# Side-chain replacements in a minibinder against a cupin domain

An arginine on the target's N-terminal strand offered a charged partner beside a largely nonpolar patch of β-sheet. The target was a cupin type-2 domain-containing protein from Hyphomicrobiales, and the binder was a 94-residue miniprotein. All structures were predicted, and every effect described came from a computed assessment of the interface rather than from measurement.

Target sequence: MMLRTRRLSIEPGGLVPTHSHADRPAIIYVISGEILEHNSLCSVPIVHKAGEATAEFGDLQHWWENKGTVPVVLISSDLVPVEMMKDPMAKMP

Starting binder: GNYRKIMTELVLEFYEKTKKLRAVATTYYEDKNGNIEIKKYPYPISLKELKKLRKILKKLKKSKNKIIRKLAKRILKYLEKAIKVVEEEDDDNQ

A model of the two together, with the target as the first chain:
């Protein structure tokens, strides 16, 4: 396993495309702003606010968007099998 | 020009077996046609930012959510090793 930790700044109107965290579990922690999560289990988006954390794991498909007027800053920390680093989809937060 | 910045991603990778660290900044731009352009460049590893993440994870070990608690504990074990490597590099520069 390797640790990957990321600081993302997502501009208004920015998107993170559909992905999942199969075999690379992650914690997402919002530093500032609000980001919307769309996932395959929910018919309405989930709002993540500054100071909130969520765990991402398993086959749940989701995508994220910043519909606000300010940048969203968040931390994504995941544990990644080294061999998975060859998969382009593993680059998603 | 005609590009707008949509996302910046500062990535730190820690390879536990080799004790190697890699840090890359990636900026994503979108043109008028919706095409994505990517720029990558190295950025300096911040011990201060790693220690801030350590504080966040230590707080999350006390989360009401059991999955978050367990995952925070797992991630923190790797992060402590990464911090130790960065601290040793700073000491070598003293």
């Amino acid at each position: 396993m390797m640790l990957r930790t990321r600081r993302l700044s997502i501009e208004p109107g920015g998107l993170v495309p559909t992905h999942s965290h199969a075999d690379r579990p992650a914690i997402i922690y919002v530093i500032s702003g609000e980001i919307l999560e769309h996932n395959s289990l929910c018919s309405v988006p989930i709002v993540h606010k500054a100071g909130e954390a969520t765990a991402e794991f398993g086959d749940l498909q989701h995508w994220w968007e910043n519909k606000g007027t300010v940048p969203v800053v968040l931390i994504s920390s995941d544990l990644v099998p080294v061999e998975m680093m060859k998969d382009p989809m593993a680059k998603m937060p | 020009g005609n590009y707008r910045k949509i996302m910046t991603e500062l990535v730190l990778e820690f390879y536990e077996k080799t004790k190697k660290l890699r840090a890359v900044a990636t900026t994503y731009y979108e043109d008028k046609n919706g095409n994505i352009e990517i720029k990558k460049y190295p950025y300096p590893i911040s011990l201060k930012e790693l220690k801030k993440l350590r504080k966040i994870l230590k707080k999350l070990k006390k989360s009401k959510n059991k999955i978050i608690r367990k995952l925070a504990k797992r991630i923190l074990k790797y992060l402590e090793k990464a911090i130790k490597v960065v601290e040793e590099e700073d000491d070598d520069n003293q």

The binder's first strand paired with the target's strand from Leu3 to Glu11, while its two helices covered the sheet around target Ile27, Tyr29 and Leu79. Each design was made from, and compared with, the best one so far, called the reference. All replacements were in the binder.

## 1. L12K

Leu12, in the binder's first strand, made backbone hydrogen bonding and side-chain contact with target Thr5. The lysine variant was a much poorer predicted binder. Lys12 kept no steady contact and the pose shifted, suggesting that a flexible, charged side chain could not support the strand pairing here.

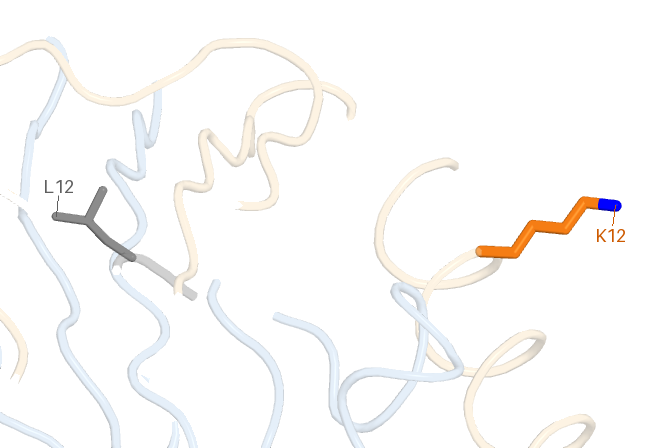
L12K, with the old binder laid onto the new pose (old side chain gray, new one orange; target residues are blue in close-ups, but none is near enough here). Each close-up shows one of several predicted models, with close polar atoms joined by dashes; the description keeps to bonds found in a majority of the models.

## 2. L53A

Leu53, in the binder's first helix, rested against target Thr5. Truncating it left predicted binding about the same. Ala53 only grazed the threonine, so the leucine's contact was probably dispensable.

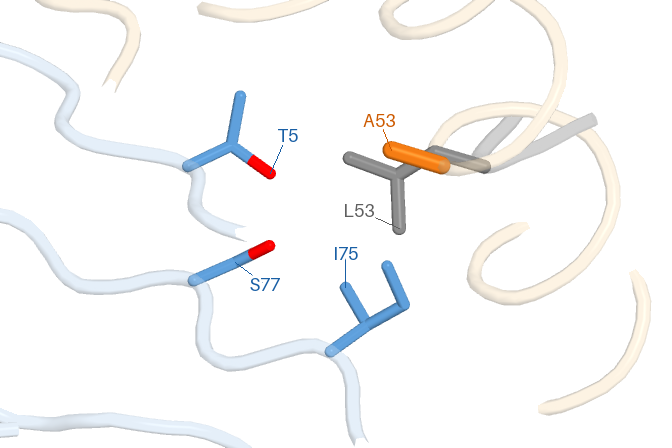
L53A with target Thr5, Ile75 and Ser77.

## 3. E13P, F14L, L60Q and Y78Q

On the binder's strand, Glu13 touched target Met2 and Phe14 paired with Leu3. On its helices, Leu60 met target Ala53, and Tyr78 covered Met1, Leu3 and Leu79. The calculation strongly disfavored this set.

Pro13 had no lasting contact, and Leu14 lost the backbone pairing, touching target Thr5 instead. Gln60 met target Tyr29, and Gln78 kept only Leu3, with a hydrogen bond to its backbone. Proline, which lacks an amide hydrogen, may have disrupted the strand, although lost aromatic packing could also have contributed.

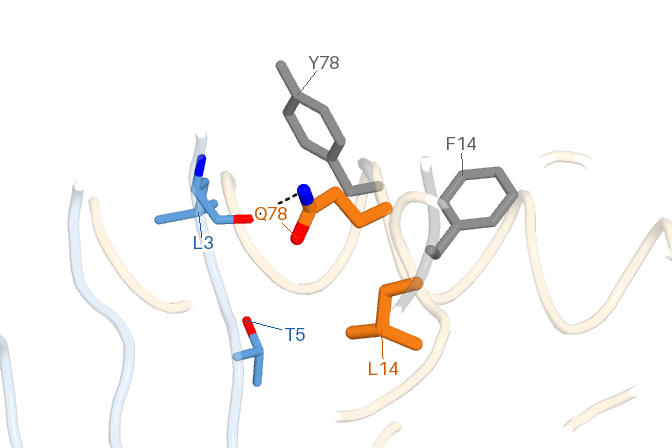
Y78Q and F14L with target Leu3 and Thr5, the old binder laid onto the new pose.

## 4. I6M, L12F, I68V and L71G

Binder Ile6 and Leu12 paired with target Glu11 and Thr5. In the second helix, Ile68 touched target Ala53 and Thr54, and Leu71 touched Pro25 and Ile27. Together the replacements were predicted to be damaging. Met6 and Phe12 preserved the pairing and Val68 moved to target Ala55, but Gly71 scarcely reached Ile27. Glycine removes packing and tends to destabilize helices, making it a plausible, though unisolated, cause.

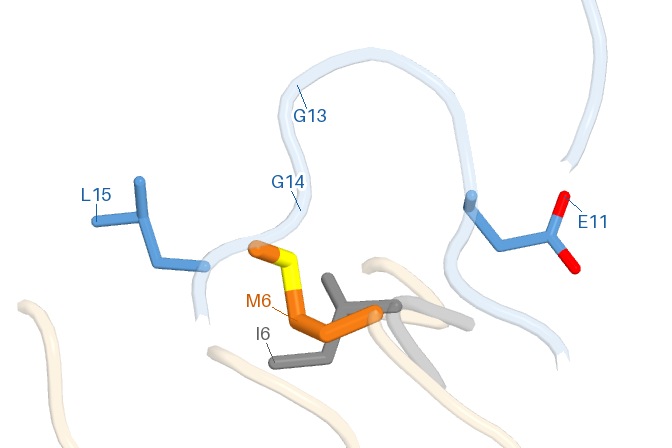
I6M with target Glu11, Gly13, Gly14 and Leu15.

## 5. E9K, Y15L, L53I and L57D

Binder Glu9 formed a salt bridge with target Arg6, and Tyr15 touched Met2 and Val82. In the first helix, Leu53 met target Thr5 and Leu57 brushed Ile27. The combination was predicted to be tolerated. Lys9 lost the bridge, Leu15 made only faint contacts, Ile53 met target Ile75, and Asp57 had no steady partner. A new salt bridge between binder Glu49 and target Arg7 may have offset the losses.

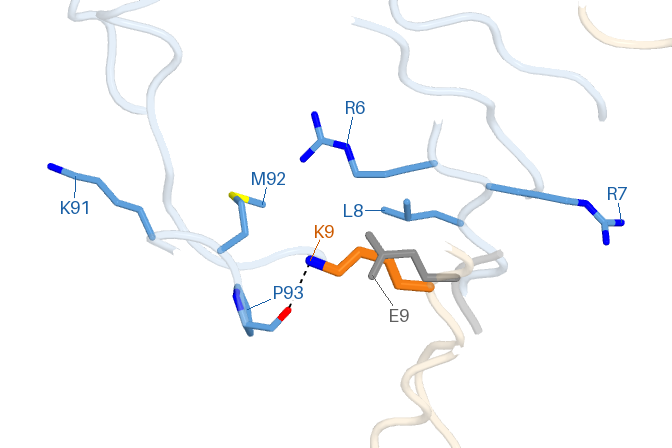
E9K with target Arg6, Arg7, Leu8 and Lys91.

## 6. R4N, M7L, E49K and L60M

Binder Arg4 skimmed target Pro12 and Gly13, Met7 lay against Leu8 and Ile10, and Leu60 touched Ala53; Glu49 had no steady contact. This design was a poorer predicted binder. Asn4 had no partner, Leu7 kept the methionine's contacts, and Met60 added target Tyr29. Lys49, however, sat near target Arg7, so repulsion between like charges may have contributed.

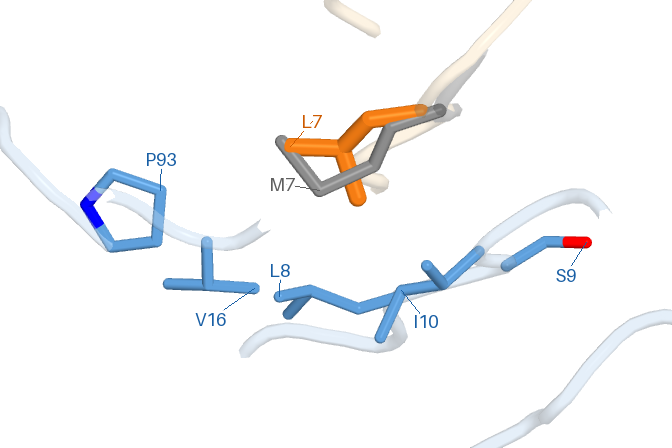
M7L with target Leu8, Ser9, Ile10 and Val16.

## 7. L53R

Binder Leu53, lying against target Thr5, was exchanged for arginine. The replacement was predicted to be advantageous, and this design became the reference. Arg53 hydrogen-bonded to target Thr5 and leaned on target Ile75. Its long aliphatic stem and polar tip probably suited a spot where a hydroxyl group adjoined a nonpolar side chain.

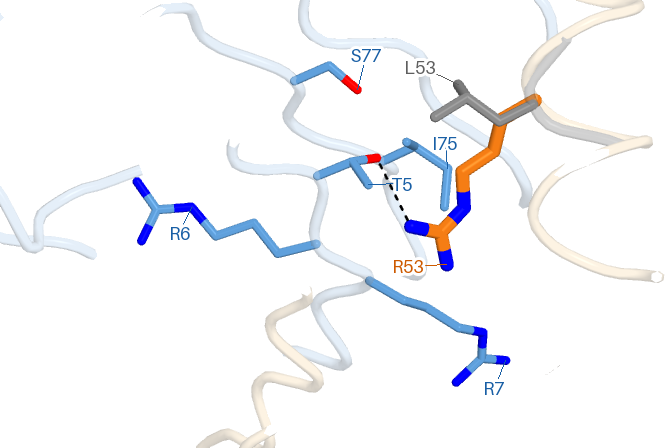
L53R with target Thr5, Arg7, Ile75 and Ser77.

## 8. K59N

Lys59, in the binder's first helix, lightly touched target Tyr29. The calculation was indifferent to the replacement. Asn59 made no steady contact, consistent with a peripheral position.

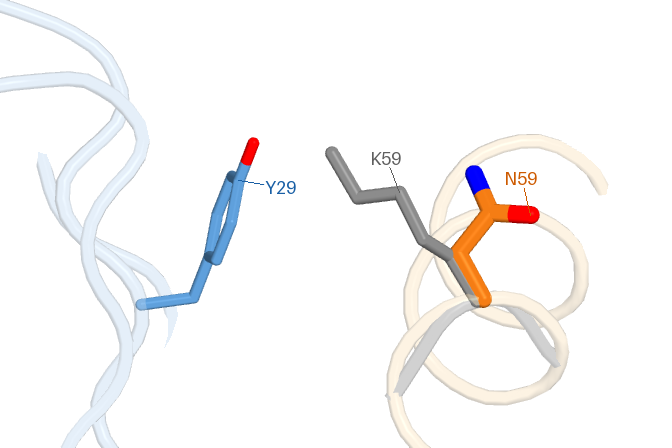
K59N with target Tyr29.

## 9. I6V, E9I, Y15F and L60E

Binder Ile6 paired with target Glu11, Glu9 bridged to Arg6, Tyr15 touched Met2 and Val82, and Leu60 met Ile27 and Ala53. Predicted binding hardly changed. Val6 kept the pairing, Ile9 lay against target Arg6 and Leu8, Phe15 retained Met2, and Glu60 retained Ala53. As in design 5, the Arg6 salt bridge appeared expendable.

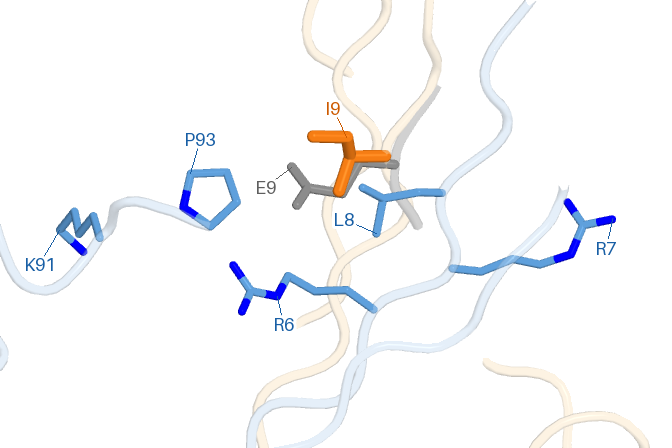
E9I with target Arg6, Arg7 and Leu8.

## 10. F14I, I56R, I67F and A72R

Binder Phe14 paired with target Leu3, Ile56 touched Tyr29, Ile67 touched target Phe57, and Ala72 grazed Ile27. The result was a far poorer predicted binder. Ile14 kept the pairing, Arg56 added target Ile31, Phe67 added Ala55, and Arg72 still only grazed Ile27, while binder Leu79 lost target Leu3. These contacts did not readily explain so large a decline, although placing arginines by a nonpolar surface may have been costly.

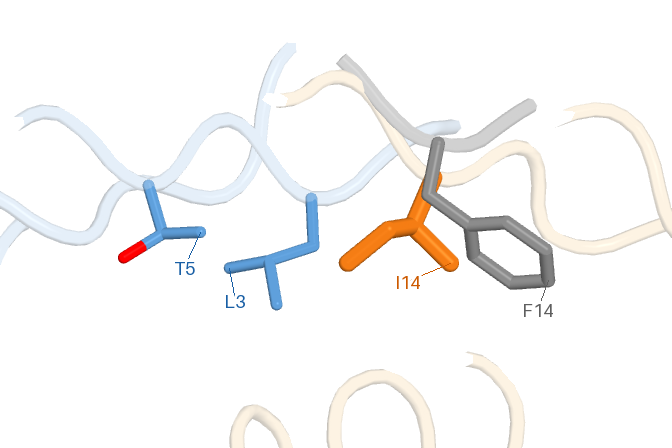
F14I with target Leu3 and Thr5.

## 11. L12Y, Y15N, A23G and L57F

Binder Leu12 paired with and touched target Thr5, Tyr15 met Met2 and Val82, and Leu57 brushed Ile27. Ala23, in the second strand, had no steady target contact. The calculation favored this design, which became the reference with Arg53 retained.

Tyr12 preserved both interactions with target Thr5, Asn15 kept Met2, and Gly23 remained without a partner. Binder Phe57 now lay against target Ile27 and Ser77. Its ring may have filled space that leucine left open, but no replacement in this set was tested alone.

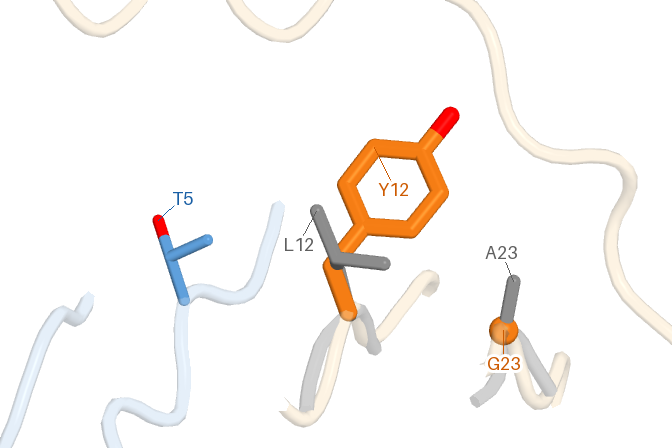
L12Y and A23G with target Thr5.

## 12. E30M, K52M, K59M and D90L

Of these four charged binder residues, only Lys59 reached the target, skimming Tyr29. Making them nonpolar was predicted to be neutral. Met30 met target Leu15, Met59 settled against Tyr29, Met52 grazed target Ile75, and Leu90 touched nothing steadily. Losses elsewhere, including hydrogen bonding between binder Arg53 and target Thr5, may have canceled these peripheral gains.

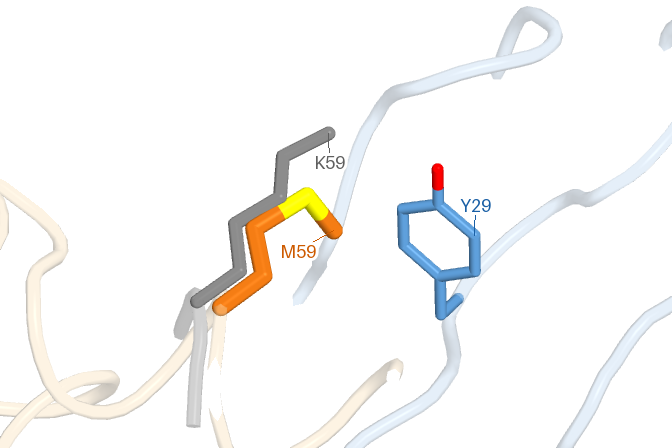
K59M with target Tyr29.

## 13. V11A, E16D, A25F and K61S

Binder Val11 touched target Arg4 and Arg6, and the backbone of Glu16 hydrogen-bonded to Met1; Ala25 and Lys61 had no steady contacts. The replacements were tolerated in the prediction. Ala11 kept target Arg6, Asp16 kept the backbone bond, and Phe25 and Ser61 found no partners. Binder Arg53 again gave up hydrogen bonding to target Thr5, this time for packing, so that bonding was probably not its whole advantage.

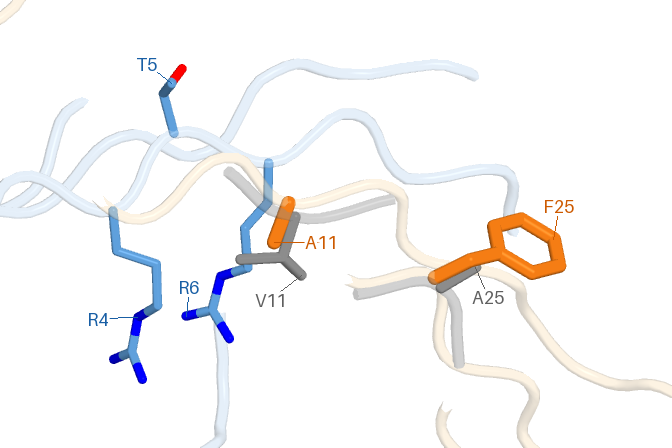
V11A and A25F with target Arg4, Thr5 and Arg6.

## 14. R4K, F57H, A72E and I75K

Binder Arg4 skimmed target Glu11 and Pro12, and Ala72 grazed Ile27. Binder Phe57 and Ile75 both covered target Ile27 and Ser77, with Ile75 also reaching target Leu79. This set was predicted to be severely damaging.

Lys4 lost contact, His57 hydrogen-bonded to target Thr5, Glu72 pressed against Ile27, and Lys75 hydrogen-bonded to Ser77. Both His57 and Lys75 had left target Ile27. The new polar bonds probably could not repay the cost of burying charges and removing nonpolar cover.

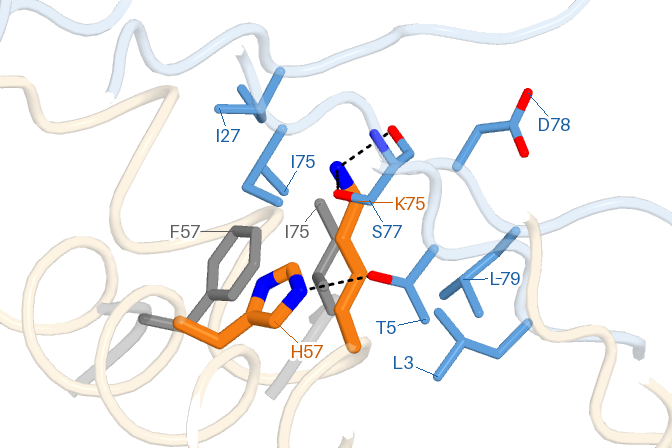
I75K and F57H with target Leu3, Thr5, Ile27, Ser77 and Leu79.

## 15. V11M, R53I, F57I and K61S

Binder Val11 touched target Arg4 and Arg6, Arg53 hydrogen-bonded to Thr5, and Phe57 covered Ile27 and Ser77; Lys61 had no steady partner. The calculation disfavored the combination. Met11 kept the valine's contacts and Ser61 made none. Ile53 touched target Thr5 and Ile75 without hydrogen bonding, and Ile57 hardly reached Ser77. Losing the arginine, the ring or both was the likely cause.

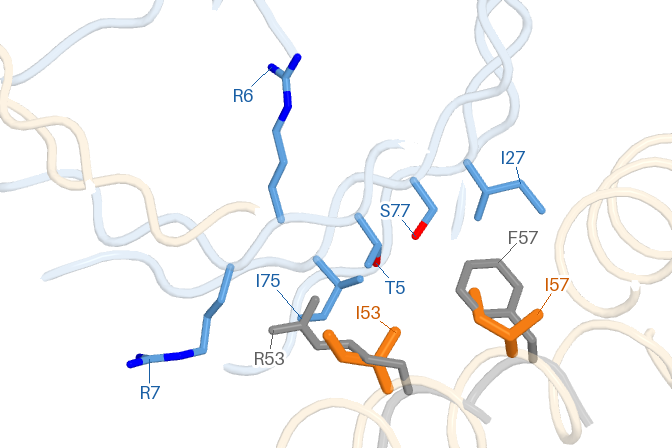
R53I and F57I with target Thr5, Ile27, Ile75 and Ser77.

## 16. K17E

Lys17, in the loop after the binder's first strand, had no steady target contact. Reversing its charge made no appreciable difference to predicted binding. Glu17 hydrogen-bonded to the backbone of target Met1, but a bond to a presumably mobile chain end may have been worth little.

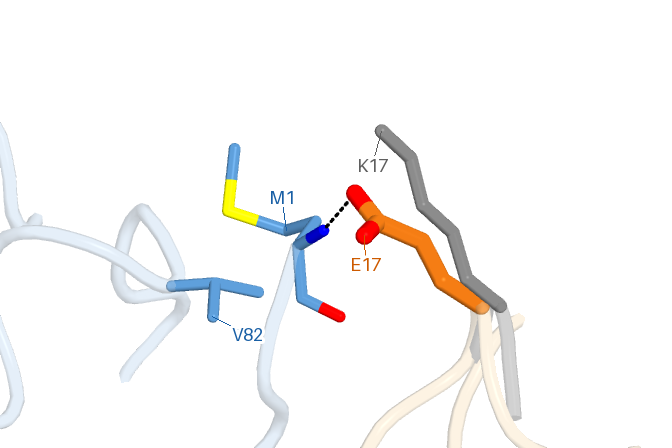
K17E with target Met1 and Val82.

## 17. V11S

Binder Val11 lay against target Arg4 and Arg6. Serine was predicted to be tolerated. Like alanine in design 13, it kept only Arg6, suggesting that this strand position needed little bulk.

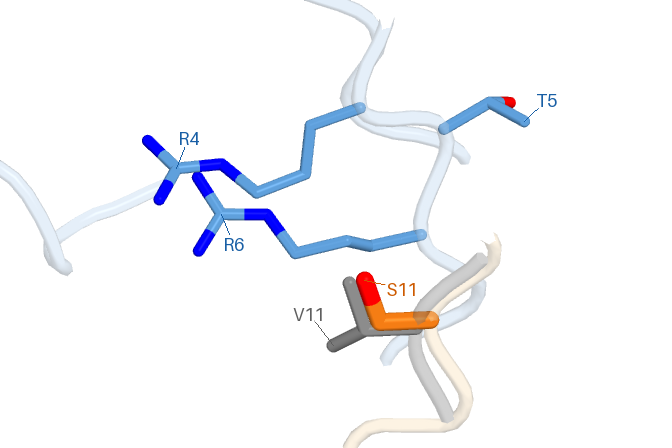
V11S with target Arg4, Thr5 and Arg6.

## 18. K5E, I6V, L10P and L71G

Binder Lys5 brushed target Glu11, Ile6 and Leu10 paired with Glu11 and Arg7, and Leu71 covered Pro25, Ala26 and Ile27. This variant was a poorer predicted binder. Pro10 retained backbone bonding to target Arg7, but Glu5 and Val6 lost contact, and binder Thr8 no longer paired with Ser9. Gly71 again scarcely reached target Ile27. Proline may have frayed the strand while glycine removed helix packing.

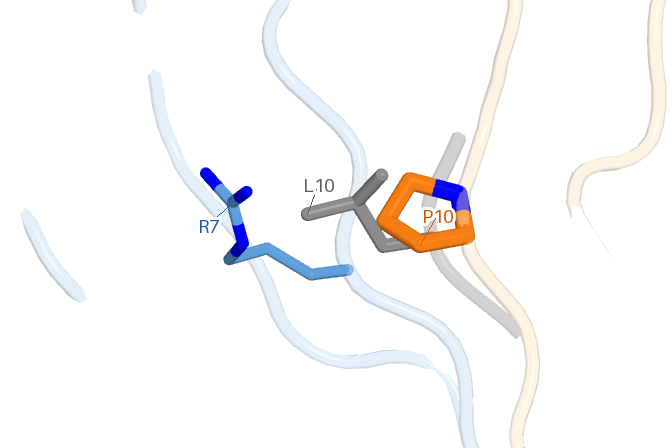
L10P with target Arg7.

## 19. T8V, F14L, R53L and F57Y

Binder Thr8 and Phe14 paired with target Ser9 and Leu3, Arg53 hydrogen-bonded to Thr5, and Phe57 covered Ile27 and Ser77. The calculation strongly disfavored this design. Val8 and Leu14 kept their pairing, and Tyr57 added a hydrogen bond to target Ser77. Leu53 touched target Thr5 and Ile75 without hydrogen bonding, and binder Ile75 lost target Leu79. Removing Arg53 probably contributed, but the contacts did not fully explain the size of the drop.

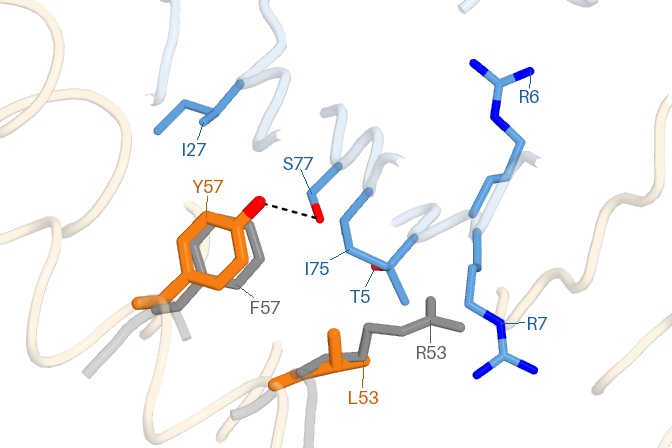
R53L and F57Y with target Thr5, Ile27, Ile75 and Ser77.

## What the predictions favored

Design 11 was the best overall, carrying L53R from design 7 together with L12Y, Y15N, A23G and L57F. It was a better predicted binder than the starting design, and its interface was modeled with confidence.

Final binder: GNYRKIMTELVYEFNEKTKKLRGVATTYYEDKNGNIEIKKYPYPISLKELKKRRKIFKKLKKSKNKIIRKLAKRILKYLEKAIKVVEEEDDDNQ

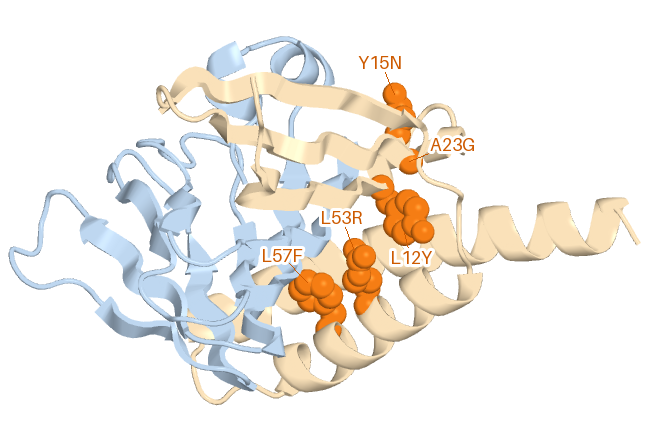
The final complex, with the target pale blue, the binder pale orange and side chains that differ from the start as orange spheres.

The predictions favored continuous backbone pairing, through binder positions 6, 8, 10, 12 and 14, with the target's N-terminal strand. Leucine or tyrosine suited position 12, opposite target Thr5. Phe14 appeared worth keeping, since every design that replaced it fared much worse, although always alongside other changes. Binder positions 9, 11, 15, 17 and 59 were permissive.

Over the target's sheet, the calculation favored arginine at binder position 53, beside target Thr5 and Ile75. The best design surrounded it with nonpolar cover: binder Phe57, Leu71 and Ile75 over target Ile27, Ile56 and Leu60 at Tyr29, and Tyr78 and Leu79 at Leu3. Extra peripheral contacts brought no predicted gain. The clearest replacement to avoid was lysine at position 12. Combined replacements also argued against proline in the pairing strand, glycine at position 71, positive charge at position 49 near target Arg7, and charged side chains at positions 72 and 75, over the nonpolar patch around target Ile27.